User: The target is acyl carrier protein: MSTIEERVKKIIIEQLGVKEDEVKPEASFVEDLGADSLDTVELVMALEEEFDTEIPDEEAEKITTVQSAIDYIQNNQ

The starting nanobody is: QLQLVESGGGLVQAGGSMRLSCAASRNIRLLVMGWHRQAPGKQRELVAKIRRTDTDYADSVKGRFTISRDNTKNTVYLQMNSLKVEDTAVYYCAAEIIYMNETYWGQGTQVTVSS

Modelled complex:
């Protein structure tokens, strides 16, 4: 069974086309992982789909780093 | 980059109907999609917008225009009924990422309503 952390990291790798060793907790999607604005929107869509949830705009705005994505999903299951 | 391509414009008589389409090159599900228009000599104005299922309309088109979206086709529509000469304008499709303050625009499609 995959942890929430493992599942979120997999989505980030797949959506952003990055390597596993680049997906550090503090890494910013835009500044460190090369995402543009549309990439971050599509990342949020992928998270909603994987975890069968809706992420409000005000919460999506705060999902800017790897750890912030993990924290959101862990706190909203 | 997001590309937006409008279609469906043209010439129509007053009282008639027309449907505009806007095809997007990427997934638009979480974007604020909208239609704006610019009549000759006037500033561009919001006509309608849709976010998920929430819609909003300019007062001048309420009850006559309907915005809708088909996320499986990445397409937004504007159904325009009971058209008036005052609706004559270039209609632009827009996509907004609210929390990024970014807006993408189509090149526009002309709608001409003749009396």

Expert: Every structure and outcome here comes from prediction, not from measured binding.

User: Numbering sequentially along each chain, what happens on changing the binder's isoleucine 98 to proline?

Expert: Predicted affinity is about the same, so the starting sequence remains the working design. In CDR3, Pro98 rests against the target's Asp57, which Ile98 only grazes, but the binder's Met100 loses contact with target Thr40.

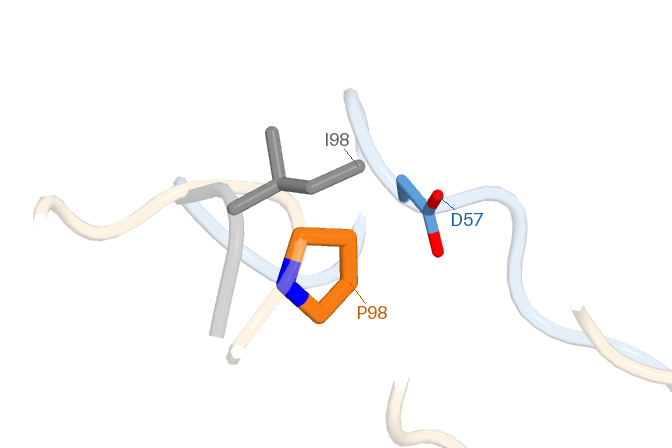
Isoleucine 98 to proline beside target Asp57, with the old side chain gray, the new one orange and the target blue. In every panel, a dashed line is a polar contact in that particular model; some don't hold up in repeat predictions, and the text doesn't count them.

User: What about methionine 33 to valine with arginine 51 to aspartate?

Expert: This design scores about level with the working design and is not kept. Position 33 in CDR1 has no stable target contact either way. In CDR2, Asp51 gives up Arg51's salt bridge to target Asp57, and the binder's Arg29 also loses a hydrogen bond to the backbone of target Met45. Both interactions appear dispensable.

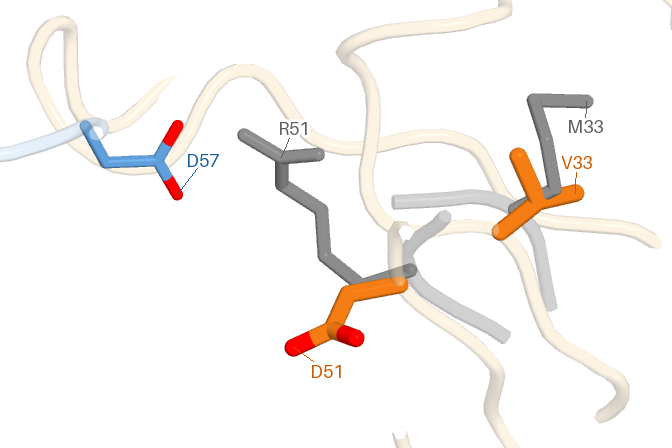
Arginine 51 to aspartate and methionine 33 to valine, with target Asp57.

User: Suppose CDR3 takes isoleucine 98 to proline, tyrosine 99 to tryptophan and methionine 100 to valine.

Expert: Predicted affinity increases, and this becomes the working design. Trp99 keeps tyrosine's contacts with target Ala60 and Glu61, reaches Val41 and Val44, and hydrogen-bonds to Thr40. Pro98 settles against target Asp57, while Val100 gives up most of methionine's contact with target Ser37 and Thr40. The larger ring plausibly covers more hydrophobic surface, but although proline alone changes little, the gain cannot be assigned to one replacement.

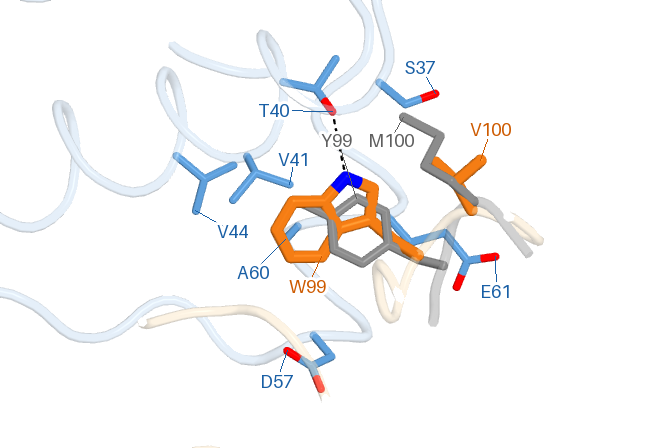
Tyrosine 99 to tryptophan and methionine 100 to valine, with target Ser37, Thr40, Val41, Val44, Ala60 and Glu61.

User: How does arginine 52 to leucine fare?

Expert: The prediction hardly moves, and the working design keeps arginine. This CDR2 residue forms salt bridges with target Glu48 and Glu54 and a hydrogen bond to the Ile55 backbone. Leucine loses them all, so the contacts do not readily explain the tie.

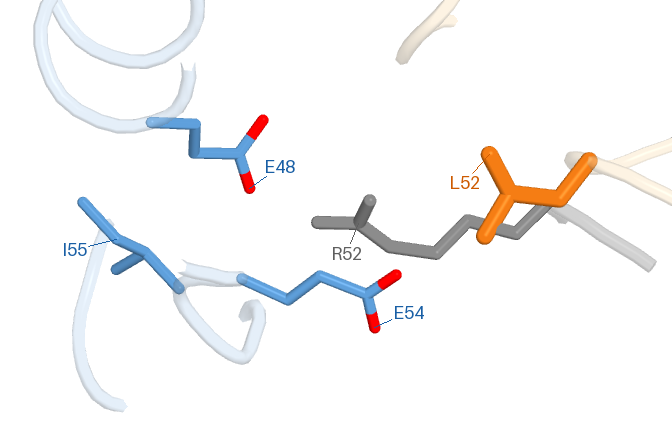
Arginine 52 to leucine, with target Glu48, Glu54 and Ile55.

User: And leucine 31 to phenylalanine, in CDR1?

Expert: It outperforms the working design in silico and is carried forward. Leu31 touches only Val41 on the target, whereas Phe31 spans Leu38 and Val41. The broader ring probably fits this nonpolar helix face better, even though the binder's Arg26 loses its salt bridge to target Asp39 and its Ile97 leaves target Leu38.

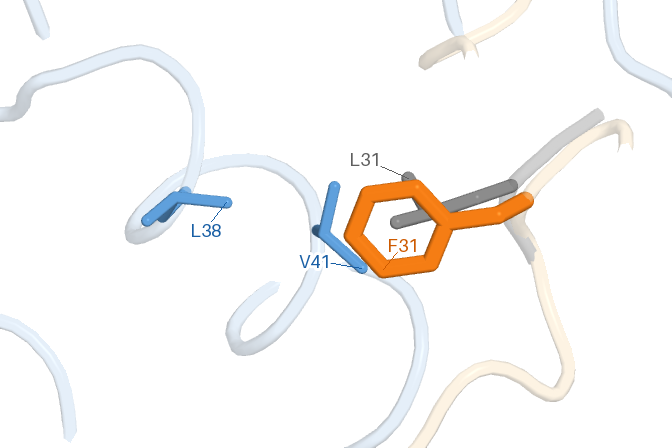
Leucine 31 to phenylalanine, with target Leu38 and Val41.

User: What comes of leucine 30 to arginine, proline 98 to isoleucine and tryptophan 99 to tyrosine?

Expert: Predicted affinity decreases sharply, so the working design stands. In CDR1, Arg30 keeps leucine's contacts with target Val44 and Met45 and adds others, including salt bridges to Glu48 and Asp57. However, Tyr99 loses target Thr40, Val41 and Val44, Ile98 only brushes target Asp57, and the binder's Arg52 loses its backbone hydrogen bond. The new charge pairs may not repay the lost packing, though the three effects cannot be separated.

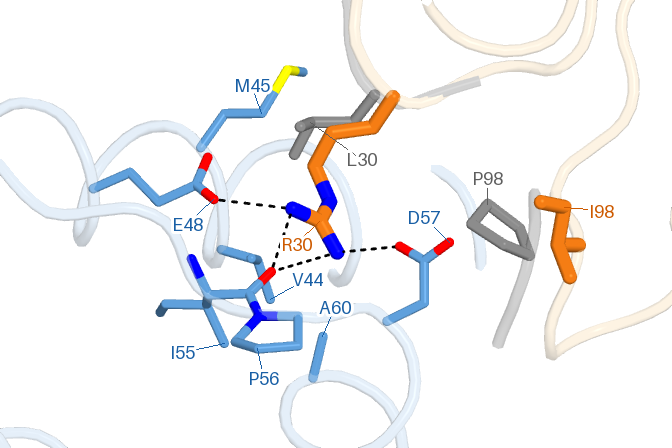
Leucine 30 to arginine and proline 98 to isoleucine, with target Val44, Met45, Glu48, Ile55 and Asp57.

User: How about leucine 30 to histidine, isoleucine 97 to histidine and tryptophan 99 to valine?

Expert: That design comes out far behind in the prediction and is set aside. The nanobody docks differently, with both histidines hydrogen-bonding to target Glu42. His30 leaves target Val44, His97 in CDR3 leaves target Ser37 and Val41, and Val99 reaches only target Val41 and Met45. Smaller or more polar side chains seem unable to hold the earlier arrangement.

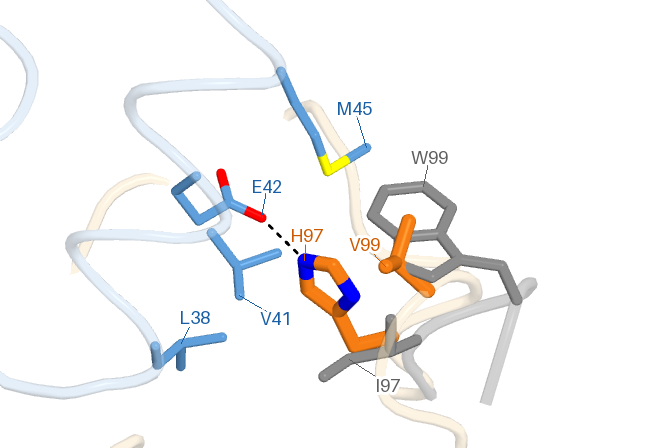
Tryptophan 99 to valine and isoleucine 97 to histidine, with the old binder laid onto the new pose beside target Leu38, Val41, Glu42 and Met45.

User: What does arginine 52 to tyrosine do?

Expert: It scores below the working design, so arginine stays. Tyr52 just grazes target Glu48, without arginine's salt bridges or hydrogen bond. Leucine loses those too at no apparent cost, so the trouble may lie in accommodating a bulky, rigid ring.

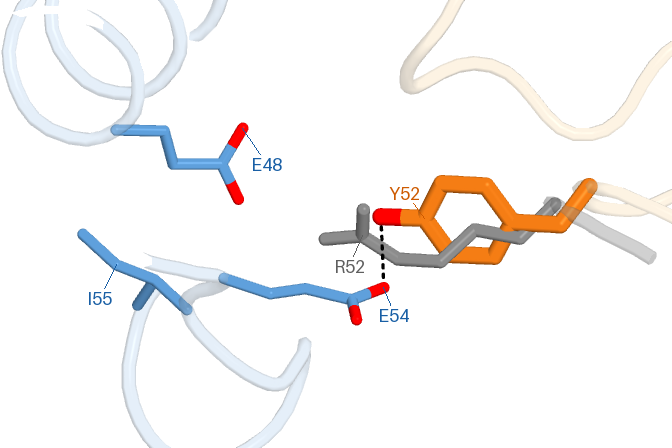
Arginine 52 to tyrosine, with target Glu48, Glu54 and Ile55.

User: Consider arginine 29 to histidine, phenylalanine 31 to threonine and tryptophan 99 to threonine.

Expert: Together they are expected to hurt greatly, and none is kept. No reliable pose emerges, so only the old contacts offer clues. Arg29 in CDR1 lies against target Met45 and pairs with Glu48, while the two aromatic rings cover target Leu38, Val41 and Val44. A mostly neutral histidine and two small threonines probably cannot fill those roles.

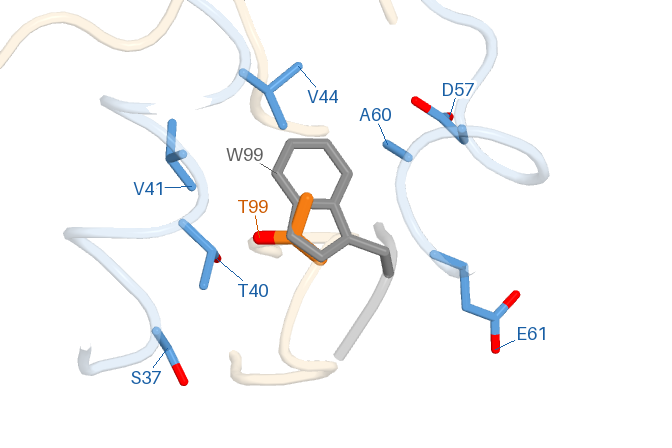
Tryptophan 99 to threonine, laid onto the earlier design's pose near target Thr40, Val41, Val44, Ala60 and Glu61.

User: And phenylalanine 31 to valine with glutamate 102 to threonine?

Expert: The pair underperforms badly in silico and is dropped. Val31 loses target Leu38 and scarcely reaches Val41, while Thr102 in CDR3 lacks glutamate's hydrogen bond to target Ser37. Other binder residues pick up contacts with target Leu38 and Asp39, apparently without compensating. Either shortened side chain could be responsible.

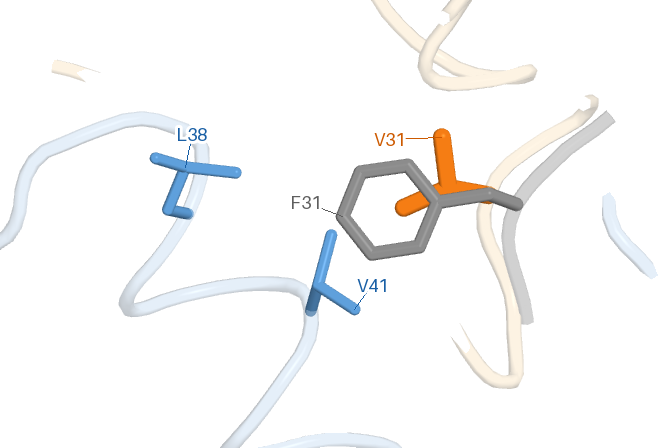
Phenylalanine 31 to valine, with target Leu38 and Val41.

User: What about arginine 26 to valine, arginine 29 to leucine and isoleucine 97 to leucine?

Expert: This scores far below the working design, which is retained. The prediction cannot place the nanobody with confidence. The two CDR1 arginines otherwise pair with target Glu42 and Glu48, and Ile97 fits against target Ser37 and Val41. Removing two positive charges facing an acidic helix is a plausible cause, though the altered branching at 97 may contribute.

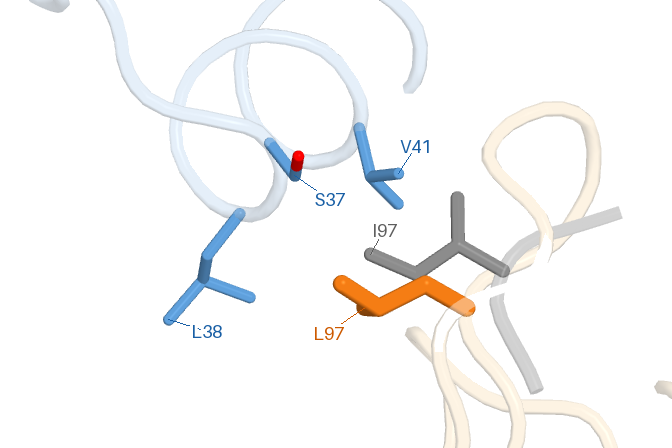
Isoleucine 97 to leucine, with target Ser37, Leu38 and Val41.

User: How do asparagine 27 to isoleucine, leucine 30 to histidine and isoleucine 97 to threonine fare?

Expert: Predicted affinity decreases steeply, and the replacements are discarded. The pose is too uncertain to read. In the working design, CDR1's Asn27 touches target Met45, Leu30 covers target Val44 and Met45, and Ile97 meets target Val41. Making binder positions 30 and 97 polar may weaken that hydrophobic fit.

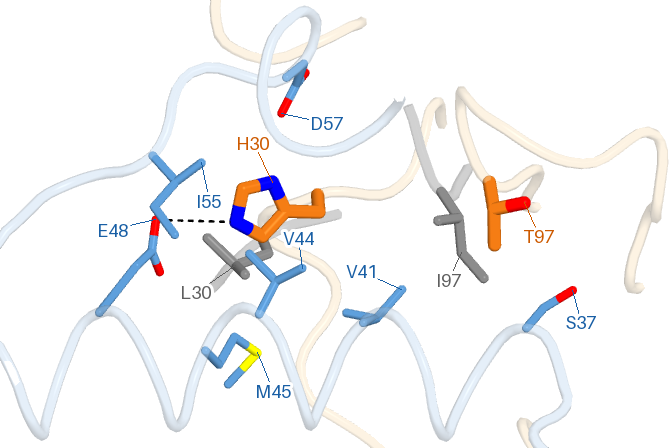
Leucine 30 to histidine and isoleucine 97 to threonine, with target Ser37, Val41, Val44 and Met45.

User: Suppose the binder takes methionine 33 to valine and aspartate 54 to glycine.

Expert: It comes out ahead in the prediction and becomes the working design. Neither position holds a target contact before or after, so any explanation is indirect. The binder's Arg52 takes over from Arg51 in pairing with target Asp57, and framework Leu2 gains contact with target Leu38. Gly54 might loosen CDR2 or ease repulsion from the acidic target, but neither replacement is tested alone.

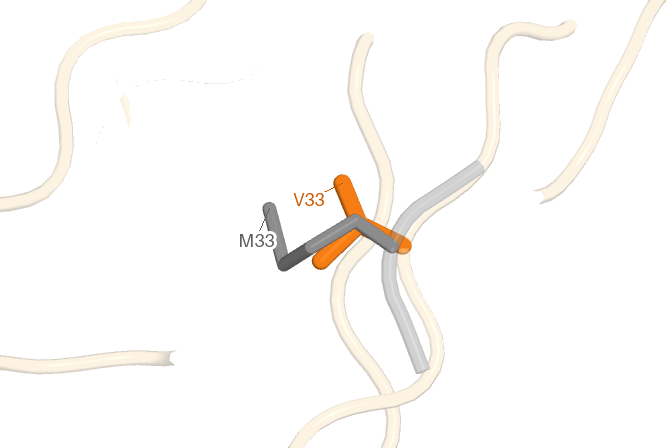
Methionine 33 to valine, with no target residue close enough to be drawn.

User: What follows from phenylalanine 31 to leucine with tryptophan 99 to tyrosine?

Expert: Restoring these starting residues is expected to hurt substantially, so the working design is unchanged. Leu31 loses target Leu38, and Tyr99 touches target Asp57, Ala60 and Glu61 but no longer Thr40, Val41 or Val44. Both retreat from the same helix, which likely explains the drop.

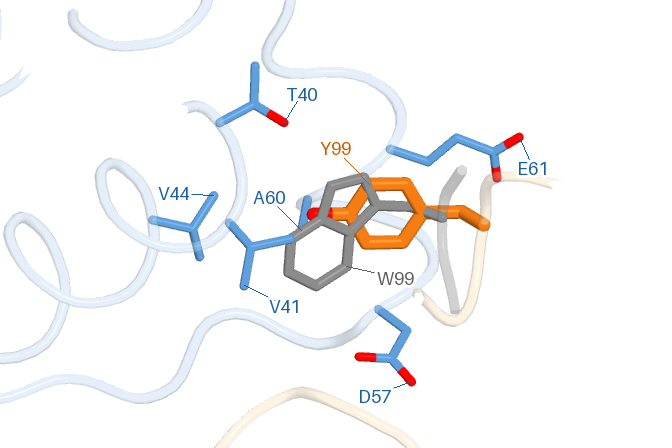
Tryptophan 99 to tyrosine, with target Thr40, Val41, Val44, Asp57, Ala60 and Glu61.

User: And arginine 29 to glutamine, leucine 30 to tyrosine and valine 100 to threonine?

Expert: The design falls far behind in the prediction and is not adopted. It has no dependable pose. Glutamine cannot reproduce Arg29's salt bridge to target Glu48, and tyrosine may be too large for Leu30's place against target Val41, Val44 and Met45. The binder's Val100 has little contact to lose, though its replacement cannot be ruled out.

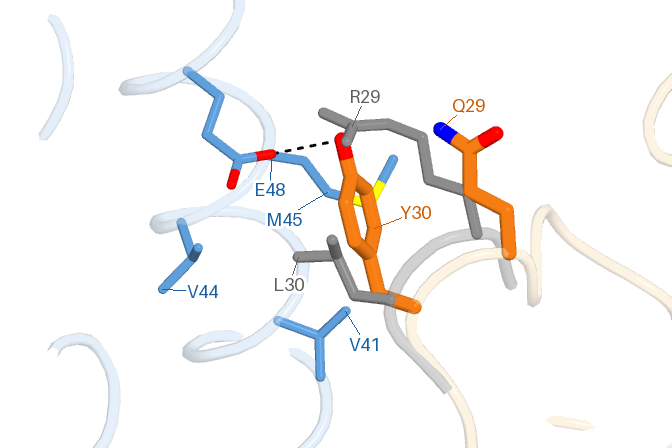
Leucine 30 to tyrosine and arginine 29 to glutamine, with target Val41, Val44, Met45 and Glu48.

User: How about arginine 26 to lysine with tryptophan 99 to aspartate?

Expert: This underperforms by a wide margin in silico and is left behind. No trustworthy pose is found. Lysine keeps the charge that Arg26 offers target Glu42, whereas aspartate puts a small acid where tryptophan covers target Val41, Val44, Ala60 and Glu61. Chemistry makes Asp99 the likelier cause, without isolating it.

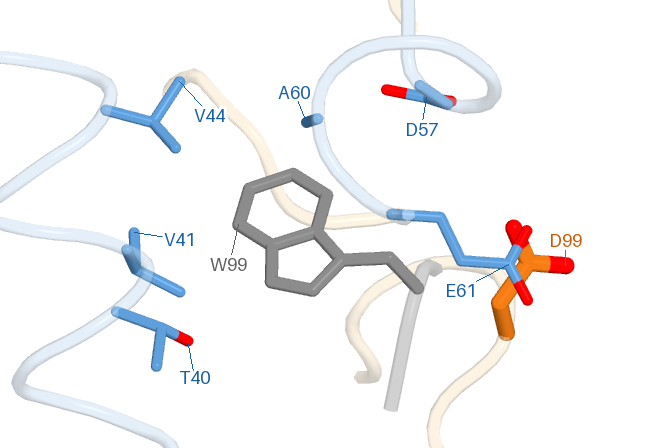
Tryptophan 99 to aspartate, laid onto the earlier design's pose near target Val41, Val44, Asp57 and Glu61.

User: What does phenylalanine 31 to leucine do alone?

Expert: Predicted affinity decreases greatly, so phenylalanine stays. Leu31 keeps target Val41 but loses Leu38, which also slips from the binder's Arg26. This single replacement mirrors the earlier gain and suggests that the ring's reach across both target residues matters.

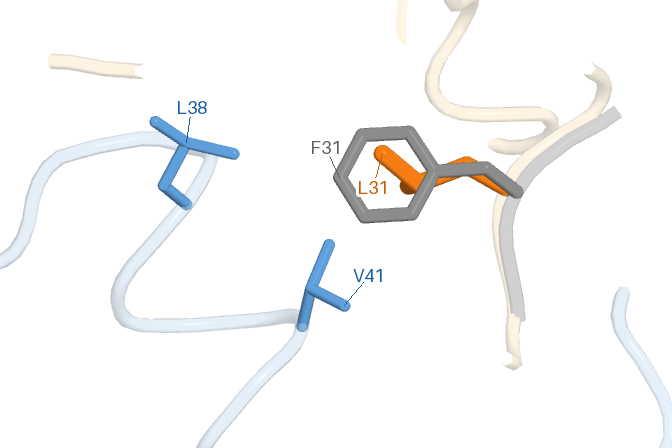
Phenylalanine 31 to leucine, with target Leu38 and Val41.

User: Which design is best overall?

Expert: The working design, which scores far above the start and has a confidently predicted interface: QLQLVESGGGLVQAGGSMRLSCAASRNIRLFVVGWHRQAPGKQRELVAKIRRTGTDYADSVKGRFTISRDNTKNTVYLQMNSLKVEDTAVYYCAAEIPWVNETYWGQGTQVTVSS

It carries leucine 31 to phenylalanine, methionine 33 to valine, aspartate 54 to glycine, isoleucine 98 to proline, tyrosine 99 to tryptophan and methionine 100 to valine.

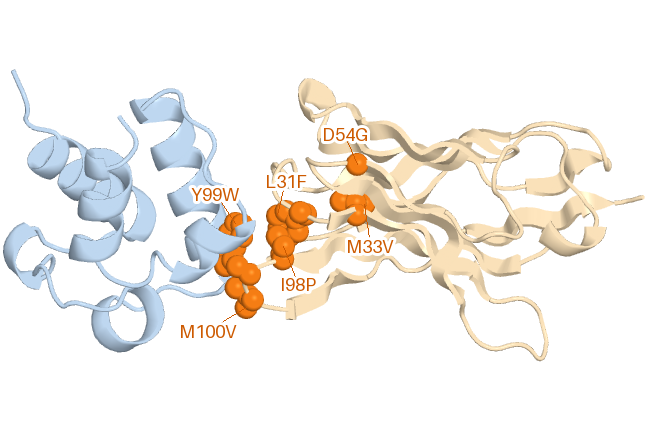
The whole final complex, with the target pale blue, the binder pale orange and side chains that differ from the start as orange spheres.

User: What does this target want from a binder?

Expert: The predictions favor broad hydrophobic coverage of the target's helical Leu38, Val41, Val44 and Met45. On the binder, phenylalanine at 31 has the clearest support. Tryptophan at 99, which adds a hydrogen bond to target Thr40, and the aliphatic Leu30 and Ile97 also appear favored, though that evidence comes from combined replacements.

Around this patch, the favored designs pair binder Arg26 and Arg29 with target Glu42 and Glu48, and binder Glu102 with target Ser37. Not every salt bridge counts: those of binder Arg51 and Arg52 seem expendable, and position 52 accepts leucine, though tyrosine scores lower. The predictions argue against shrinking the rings at 31 and 99, putting polar or bulky groups at 30 or polar ones at 97, and stripping positive charge from CDR1.